# Nanobody variants against ribosomal protein uL22

Target, bacterial large ribosomal subunit protein uL22: MEAKAVAKHVRISARKARLVANEVRGYGYQEAMDILKFTNKKASDMIIDLLNSAVSNAIQVNENVNPQDLFISKIYVDDGPIMKRYRPRARGRASRIRKRLSHITLVLSDKAKETEGK

Starting nanobody, numbered sequentially: EVQLQASGGGFVQPGGSLRLSCAASGYTGDFLQYGWFRQAPGKEREFVSAIRVRPLPKTYYADSVKGRFTISRDNSKNTVYLQMNSLRAEDTATYYCAPRRIATGNFRAEWFDYWGQGTQVTVSS

Computed backbone of the complex, before any changes:
Amino acid sequence: MEAKAVAKHVRISARKARLVANEVRGYGYQEAMDILKFTNKKASDMIIDLLNSAVSNAIQVNENVNPQDLFISKIYVDDGPIMKRYRPRARGRASRIRKRLSHITLVLSDKAKETEGK
Amino acid sequence: EVQLQASGGGFVQPGGSLRLSCAASGYTGDFLQYGWFRQAPGKEREFVSAIRVRPLPKTYYADSVKGRFTISRDNSKNTVYLQMNSLRAEDTATYYCAPRRIATGNFRAEWFDYWGQGTQVTVSS
Repeated sequence: MEAKAVAKHVRISARKARLVANEVRGYGYQEAMDILKFTNKKASDMIIDLLNSAVSNAIQVNENVNPQDLFISKIYVDDGPIMKRYRPRARGRASRIRKRLSHITLVLSDKAKETEGK
Repeated sequence: EVQLQASGGGFVQPGGSLRLSCAASGYTGDFLQYGWFRQAPGKEREFVSAIRVRPLPKTYYADSVKGRFTISRDNSKNTVYLQMNSLRAEDTATYYCAPRRIATGNFRAEWFDYWGQGTQVTVSS
């Protein structure tokens, strides 16, 4: 079975998010949580929340699933839109600030190999 | 291509010891765990022990071998070992090693690949 969670418009650059995402690809739920909790980065907290959401989604699909049997089969980051903000400045001038956003997708699976049939 | 060679089997008396080796060649950089499995005639392949490569090594043992077997890995030689002490007749089997690209606490044999040739361990008087 597979269970998916998506975090859209996350306030982090795709490059920074990918650094953390790549560290947990292929790890089981508990192993990934251990890695993320010891990684003190902004993206780690975001991916922890996403991982927990994916586990909740897996349980909703099959209430008998054991989270200890789940592993991160896919995790990837897409570039999102650039958020444009205006910051007031003295003398009536406003400056623009640009915030990069990202989309993070995480897939849990309980099968390490795909079937050959397609 | 990835190749694994298990070796170190043989005949031993009950209470004896053997050390199995599993040498891996080819590209192995994306393997996260190595497992030892065994299969006696007429029985299914069963989990014996596993080692997680990173971030820190972690070892796993089947209850039937805990306290008697020790798994280890030599990073420099890309070799996994199984030290088997206090051997019993029920440990008689063909022993296999295999890697995988995931790291979990679930050791179903179908989640491992690149099964090499096994090595025979025979424990008898």

All structures and binding outcomes here were computed predictions, not measurements.

## 1. Position 110

Swapping E to D at position 110, in the binder's CDR3, left the ranking about the same. Either acid only grazed target K113, so shortening the side chain changed little. The starting design remained the parent.

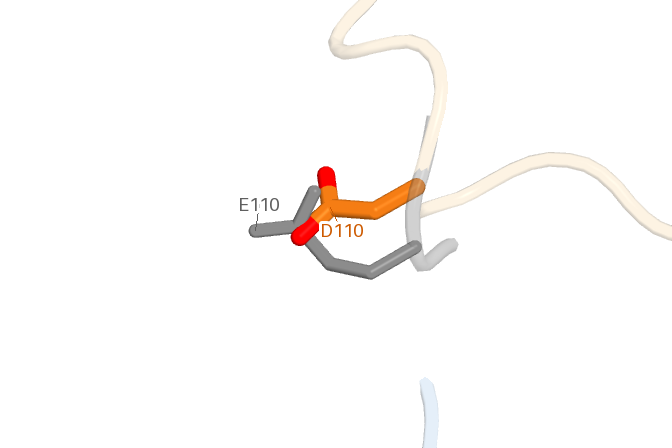
E to D at position 110, with the old side chain gray, the new one orange and no target residue (blue elsewhere) near enough to draw. Throughout, dashed lines are the polar contacts of just the one model drawn; the discussion ignores those that don't recur across predictions.

## 2. Positions 32 and 110

L to H at position 32 with E to W at position 110 ranked far worse. In CDR1, L32 had rested against target G26 and Y27, whereas the variant could not be placed reliably. Losing that nonpolar contact may have mattered, but the bulky tryptophan could also have been responsible.

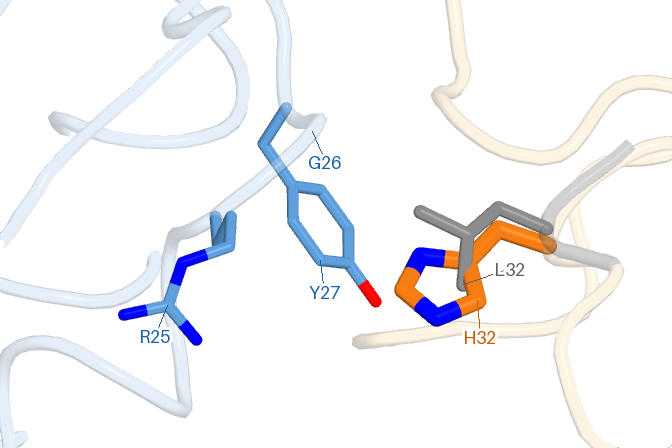
L to H at position 32, overlaid on the parent's pose beside target R25, G26 and Y27.

## 3. Position 105

G to R at position 105 gave a better predicted binder, which became the parent. The CDR3 glycine had scarcely reached target E31. Arginine lay against Q30 and E31 on a target helix and formed salt bridges with E31 and D34. Binder K58 also gained a salt bridge to target D34, and binder Y60 a hydrogen bond to target E31. Giving this position a side chain able to reach the polar surface probably helped.

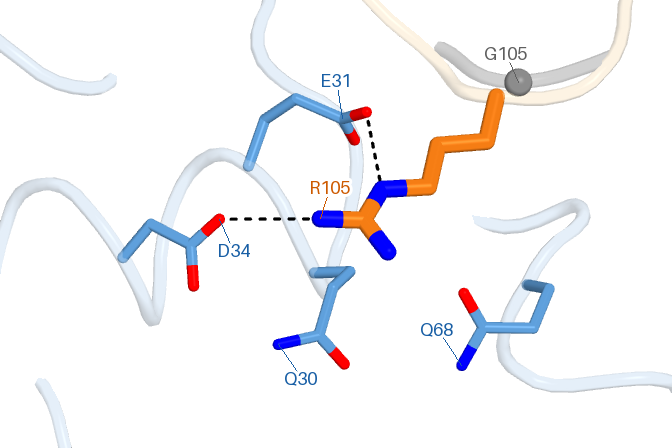
G to R at position 105, with target Q30, E31, D34 and Q68.

## 4. Positions 54 and 103

R to K at position 54 with A to P at position 103 was strongly disfavored by the calculation, and no dependable pose emerged. The binder's backbone had hydrogen-bonded to target Y27 at R54, and to the backbone of target G26 and G28 at A103. Proline lacks an amide hydrogen and could have broken the latter pairing, though neither swap was tested alone.

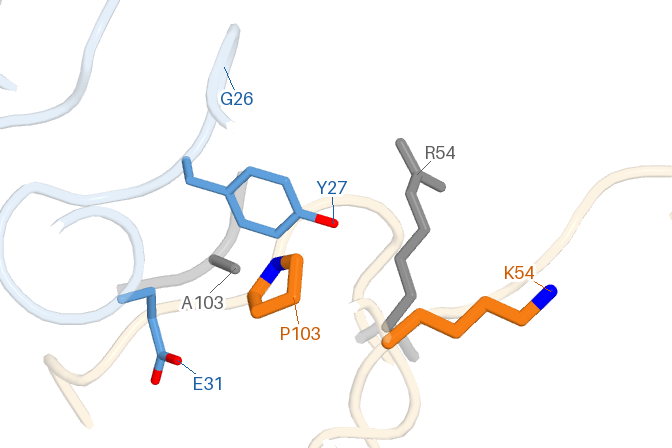
R to K at position 54 and A to P at position 103, with target G26, Y27 and E31.

## 5. Position 58

K to R at position 58, in CDR2, made no real difference to predicted binding. Both positive side chains formed a salt bridge with target D34, and the parent kept its lysine.

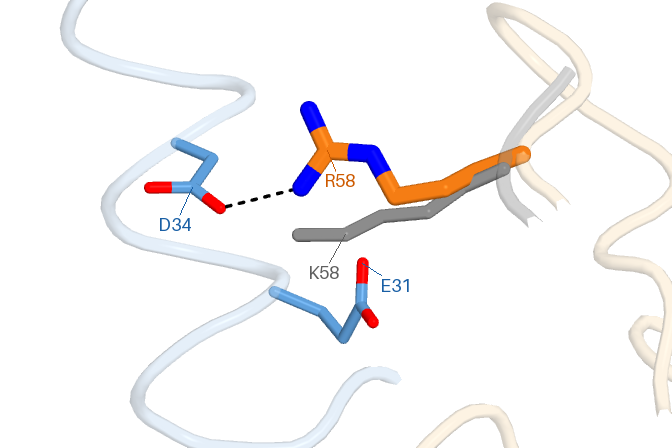
K to R at position 58, with target E31 and D34.

## 6. Position 52

With R to K at position 52, the nanobody was a far poorer predicted binder. This CDR2 arginine had leaned on target Y27, while the lysine variant found no convincing pose despite keeping the charge. The contacts did not explain so large a drop.

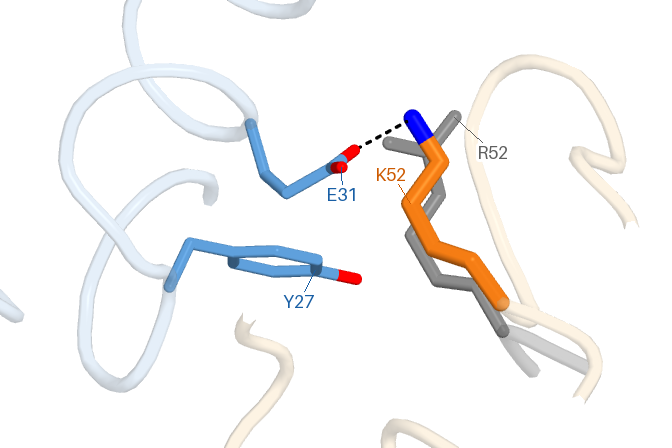
R to K at position 52, with target Y27 and E31.

## 7. Position 55

P to T at position 55 was favored by the calculation and carried forward. Threonine kept proline's contact with target I35 and added hydrogen bonds to the side chain and backbone of target E23. Its own backbone bonded to target Y27, replacing the bond from binder R54. Nearby, binder L56 gained packing against target I35 and F38. Removing proline frees a backbone amide, which may have let CDR2 settle more closely.

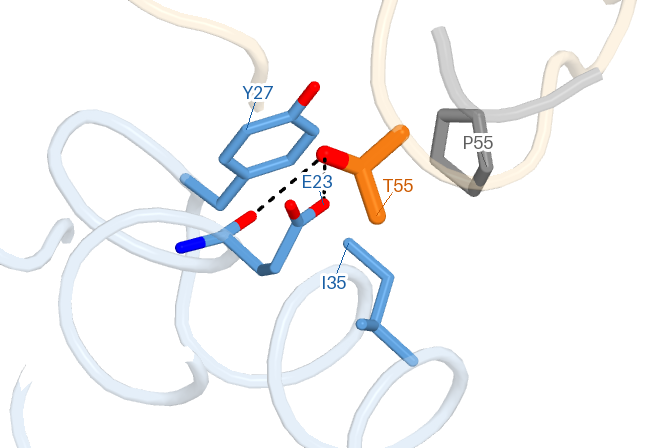
P to T at position 55, with target E23, Y27 and I35.

## 8. Positions 103 and 104

The variant combining A to S at position 103 and T to R at position 104 was predicted to bind much more weakly. Serine kept the backbone pairing and added a hydrogen bond to target E31. Arginine traded threonine's contact with target G28 for packing on F71 and bonds to the backbone of target D69 and K111. The salt bridge to target E31 passed from binder R105 to R52. These plausible contacts left the decline unexplained.

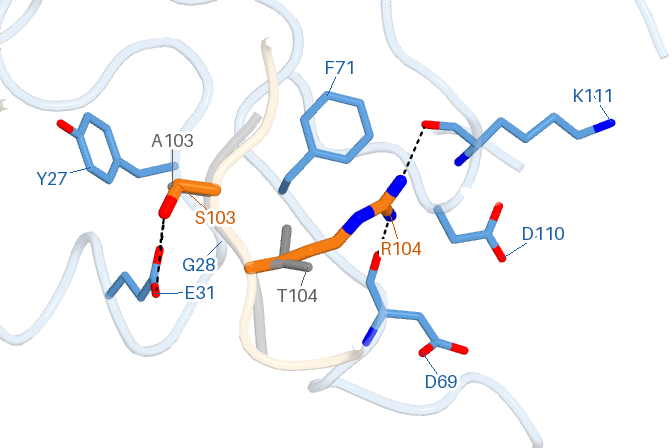
A to S at position 103 and T to R at position 104, with target Y27, G28, E31, D69, F71 and K111.

## 9. Position 105

R to H at position 105 ranked level with the parent and was not kept. Arginine's salt bridges to target E31 and D34 gave way to hydrogen bonds with target E31 and Q68, suggesting that polar contacts could stand in for a positive charge.

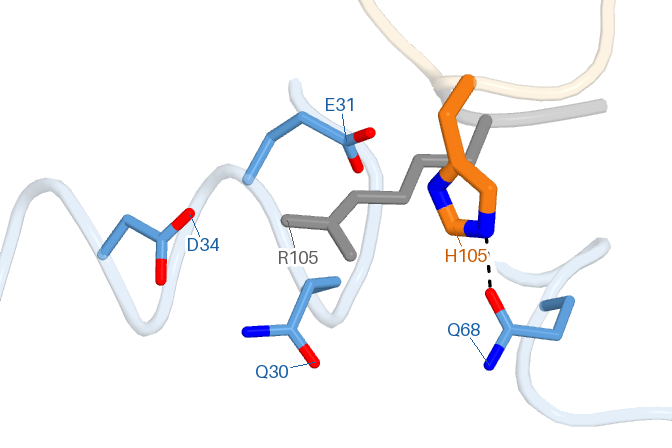
R to H at position 105, with target Q30, E31, D34 and Q68.

## 10. Position 58

On the parent now carrying T55, K to R at position 58 was neither favored nor disfavored. Lysine's salt bridge to target D34 dwindled to a glancing contact with arginine, so that bridge seemed to contribute little.

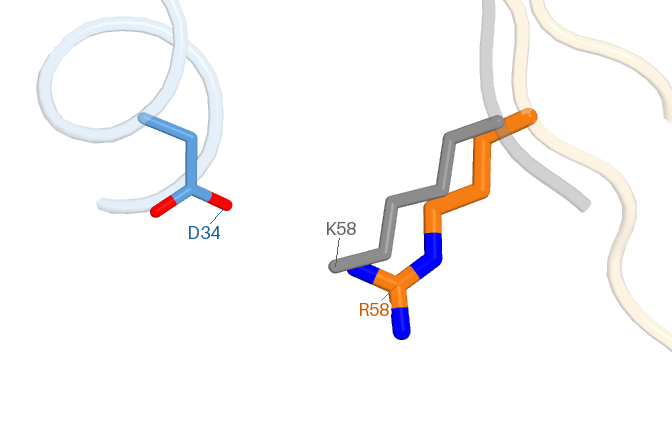
K to R at position 58, with target D34.

## 11. Positions 102 and 106

I to R at position 102 with N to D at position 106 produced a much poorer predicted binder. Arginine kept isoleucine's packing on target F71 and reached the backbone of target K111. Aspartate lost asparagine's hydrogen bond to target D69, plausibly through repulsion between the acids. Either swap could have caused the drop.

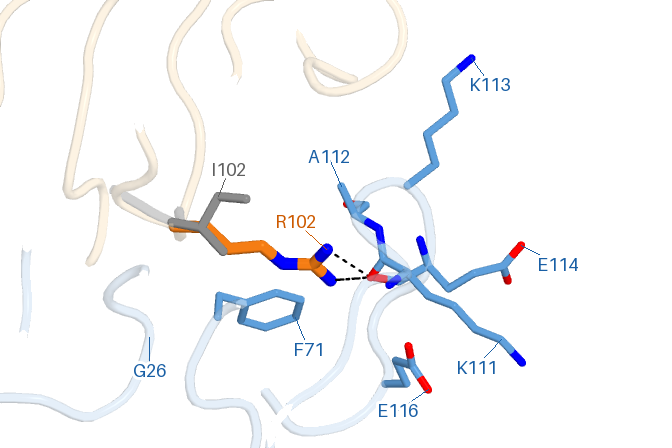
I to R at position 102, with target residues including G26, F71 and K111.

## 12. Positions 52 and 58

The variant with R to N at position 52 and K to R at position 58 was predicted to bind more tightly and became the parent. Binder R52 had lain against target Y27 and E31, whereas asparagine only brushed Y27, and binder L56 now packed against E31. Position 58 kept its salt bridge to target D34.

Since the swap at 58 alone had changed little, the gain probably came from N52 or the combination. A shorter residue at 52 may have left L56 more room.

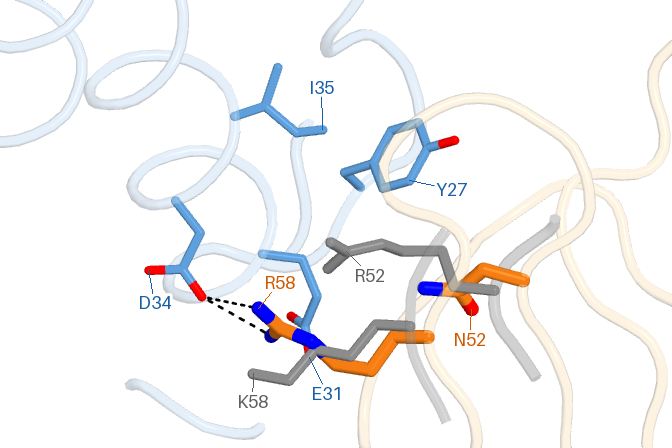
R to N at position 52 and K to R at position 58, with target Y27, E31, D34 and I35.

## 13. Position 106

N to P at position 106 ranked far worse. The hydrogen bond to target D69 disappeared, as did the packing of binder T104 on target G28 and of binder R105 on target Q30 and E31. Proline's constrained backbone probably distorted this stretch of CDR3.

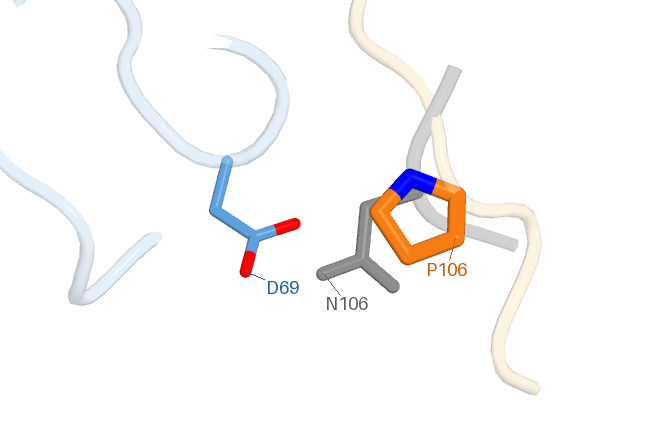
N to P at position 106, with target D69.

## 14. Positions 104 and 113

T to D at position 104 with D to E at position 113 was heavily disfavored by the calculation. Binder residue 104 stayed against target G28 but exchanged its F71 contact for a salt bridge with target K111. Binder T55 also lost its hold on target Y27 and I35. Neither acid at 113 made a lasting contact, making the new charge at 104 the likelier cause, though it was not isolated.

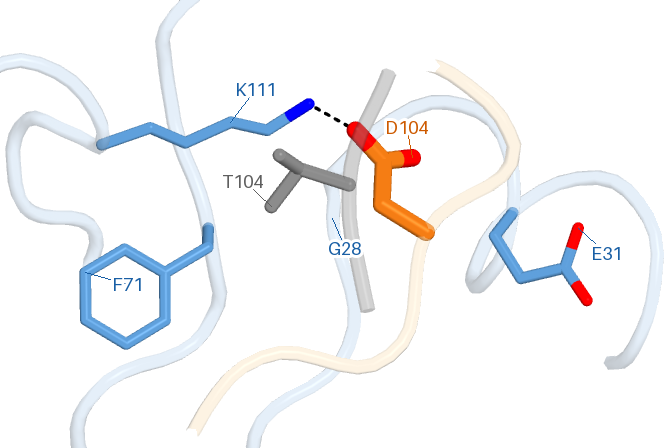
T to D at position 104, with target G28, E31, F71 and K111.

## 15. Position 56

After L to I at position 56, the nanobody was predicted to bind more weakly. Leucine had nestled against target E31, D34 and I35, while isoleucine held no stable contact, and neighboring binder T55 lost its hydrogen bond to target E23. Branching closer to the backbone apparently fitted this helix less well.

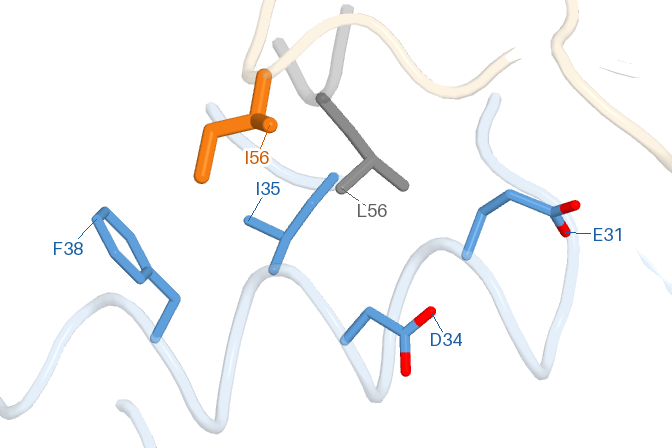
L to I at position 56, with target E31, D34, I35 and F38.

## 16. Positions 55 and 105

T to L at position 55 with R to S at position 105 ranked about even with the parent, which stayed. Leucine packed against target E23 instead of hydrogen-bonding to it, and kept the I35 contact and the backbone bond to Y27. Serine replaced arginine's salt bridge with a backbone hydrogen bond to target E31 and a bond to target Q68. Both sites looked tolerant, although opposing effects could have cancelled.

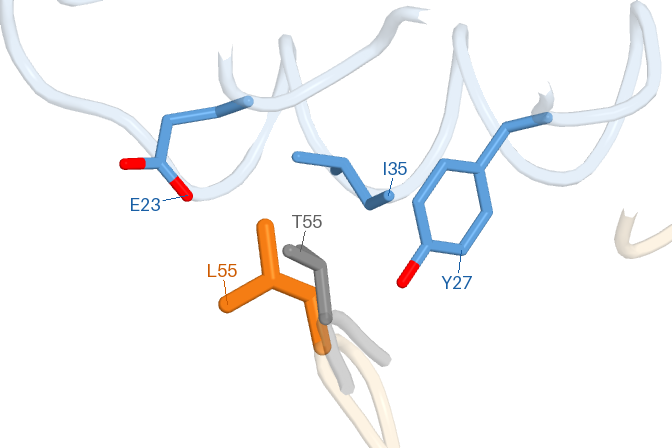
T to L at position 55, with target E23, Y27 and I35.

## 17. Position 108

R to K at position 108 left predicted binding essentially unchanged and was not adopted. Arginine had only skimmed target D69, and lysine made no persistent contact.

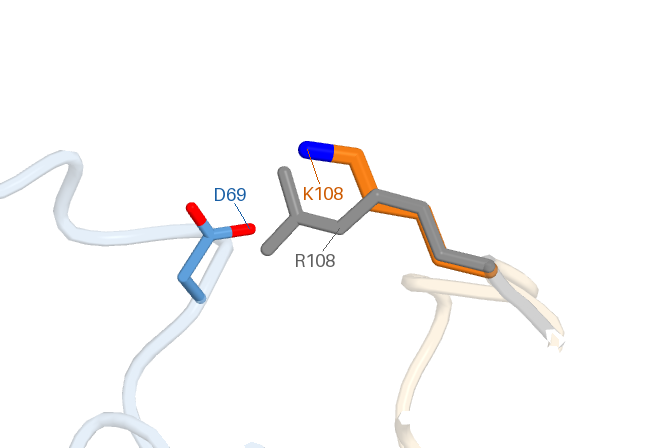
R to K at position 108, with target D69.

## 18. Position 114

Y to F at position 114 ranked much like the parent and was not retained. Neither ring engaged the target steadily, so the hydroxyl seemed dispensable.

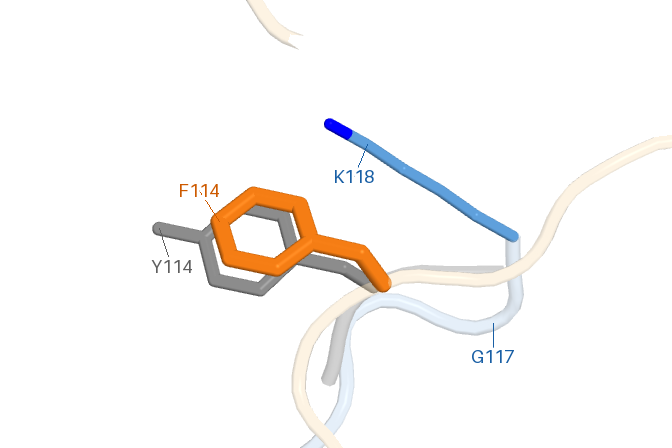
Y to F at position 114, with target G117 and K118.

## Final design and what the predictions favored

The best design came from variant 12: EVQLQASGGGFVQPGGSLRLSCAASGYTGDFLQYGWFRQAPGKEREFVSAINVRTLPRTYYADSVKGRFTISRDNSKNTVYLQMNSLRAEDTATYYCAPRRIATRNFRAEWFDYWGQGTQVTVSS

It carried N52, T55, R58 and R105 and ranked far better than the start, with a moderately confident predicted interface.

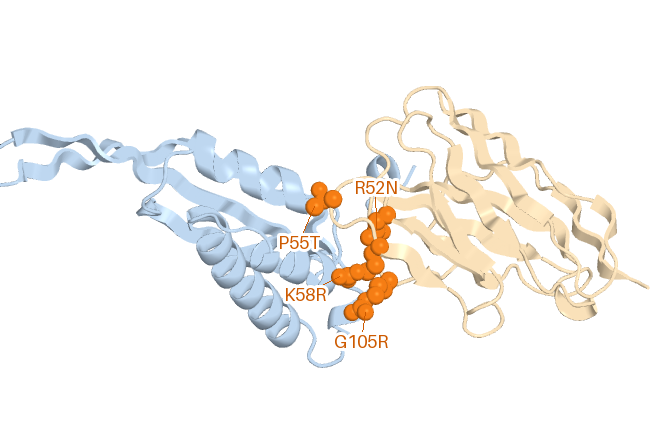
The final complex, with the target pale blue, the binder pale orange and the changed side chains as orange spheres.

The predictions favored a binder that paired its backbone at A103 with the target's G26 to G28 loop. Uncharged binder residues L32, I102 and T104 together covered that loop and target F71, while binder W111 lay against target D110 and K111. Binder N106 supplied a neutral hydrogen-bonding partner for target D69.

Along the target's E31 to I35 helix face, the calculation preferred leucine at binder position 56, threonine over proline at 55 and a polar side chain over glycine at 105. It also favored asparagine at 52 alongside arginine at 58.

Swaps to avoid were lysine at 52, isoleucine at 56 and proline at 106. Paired swaps that replaced binder L32 or A103, or put charge at 102, 104 or 106, were also strongly disfavored, even when they added hydrogen bonds or salt bridges.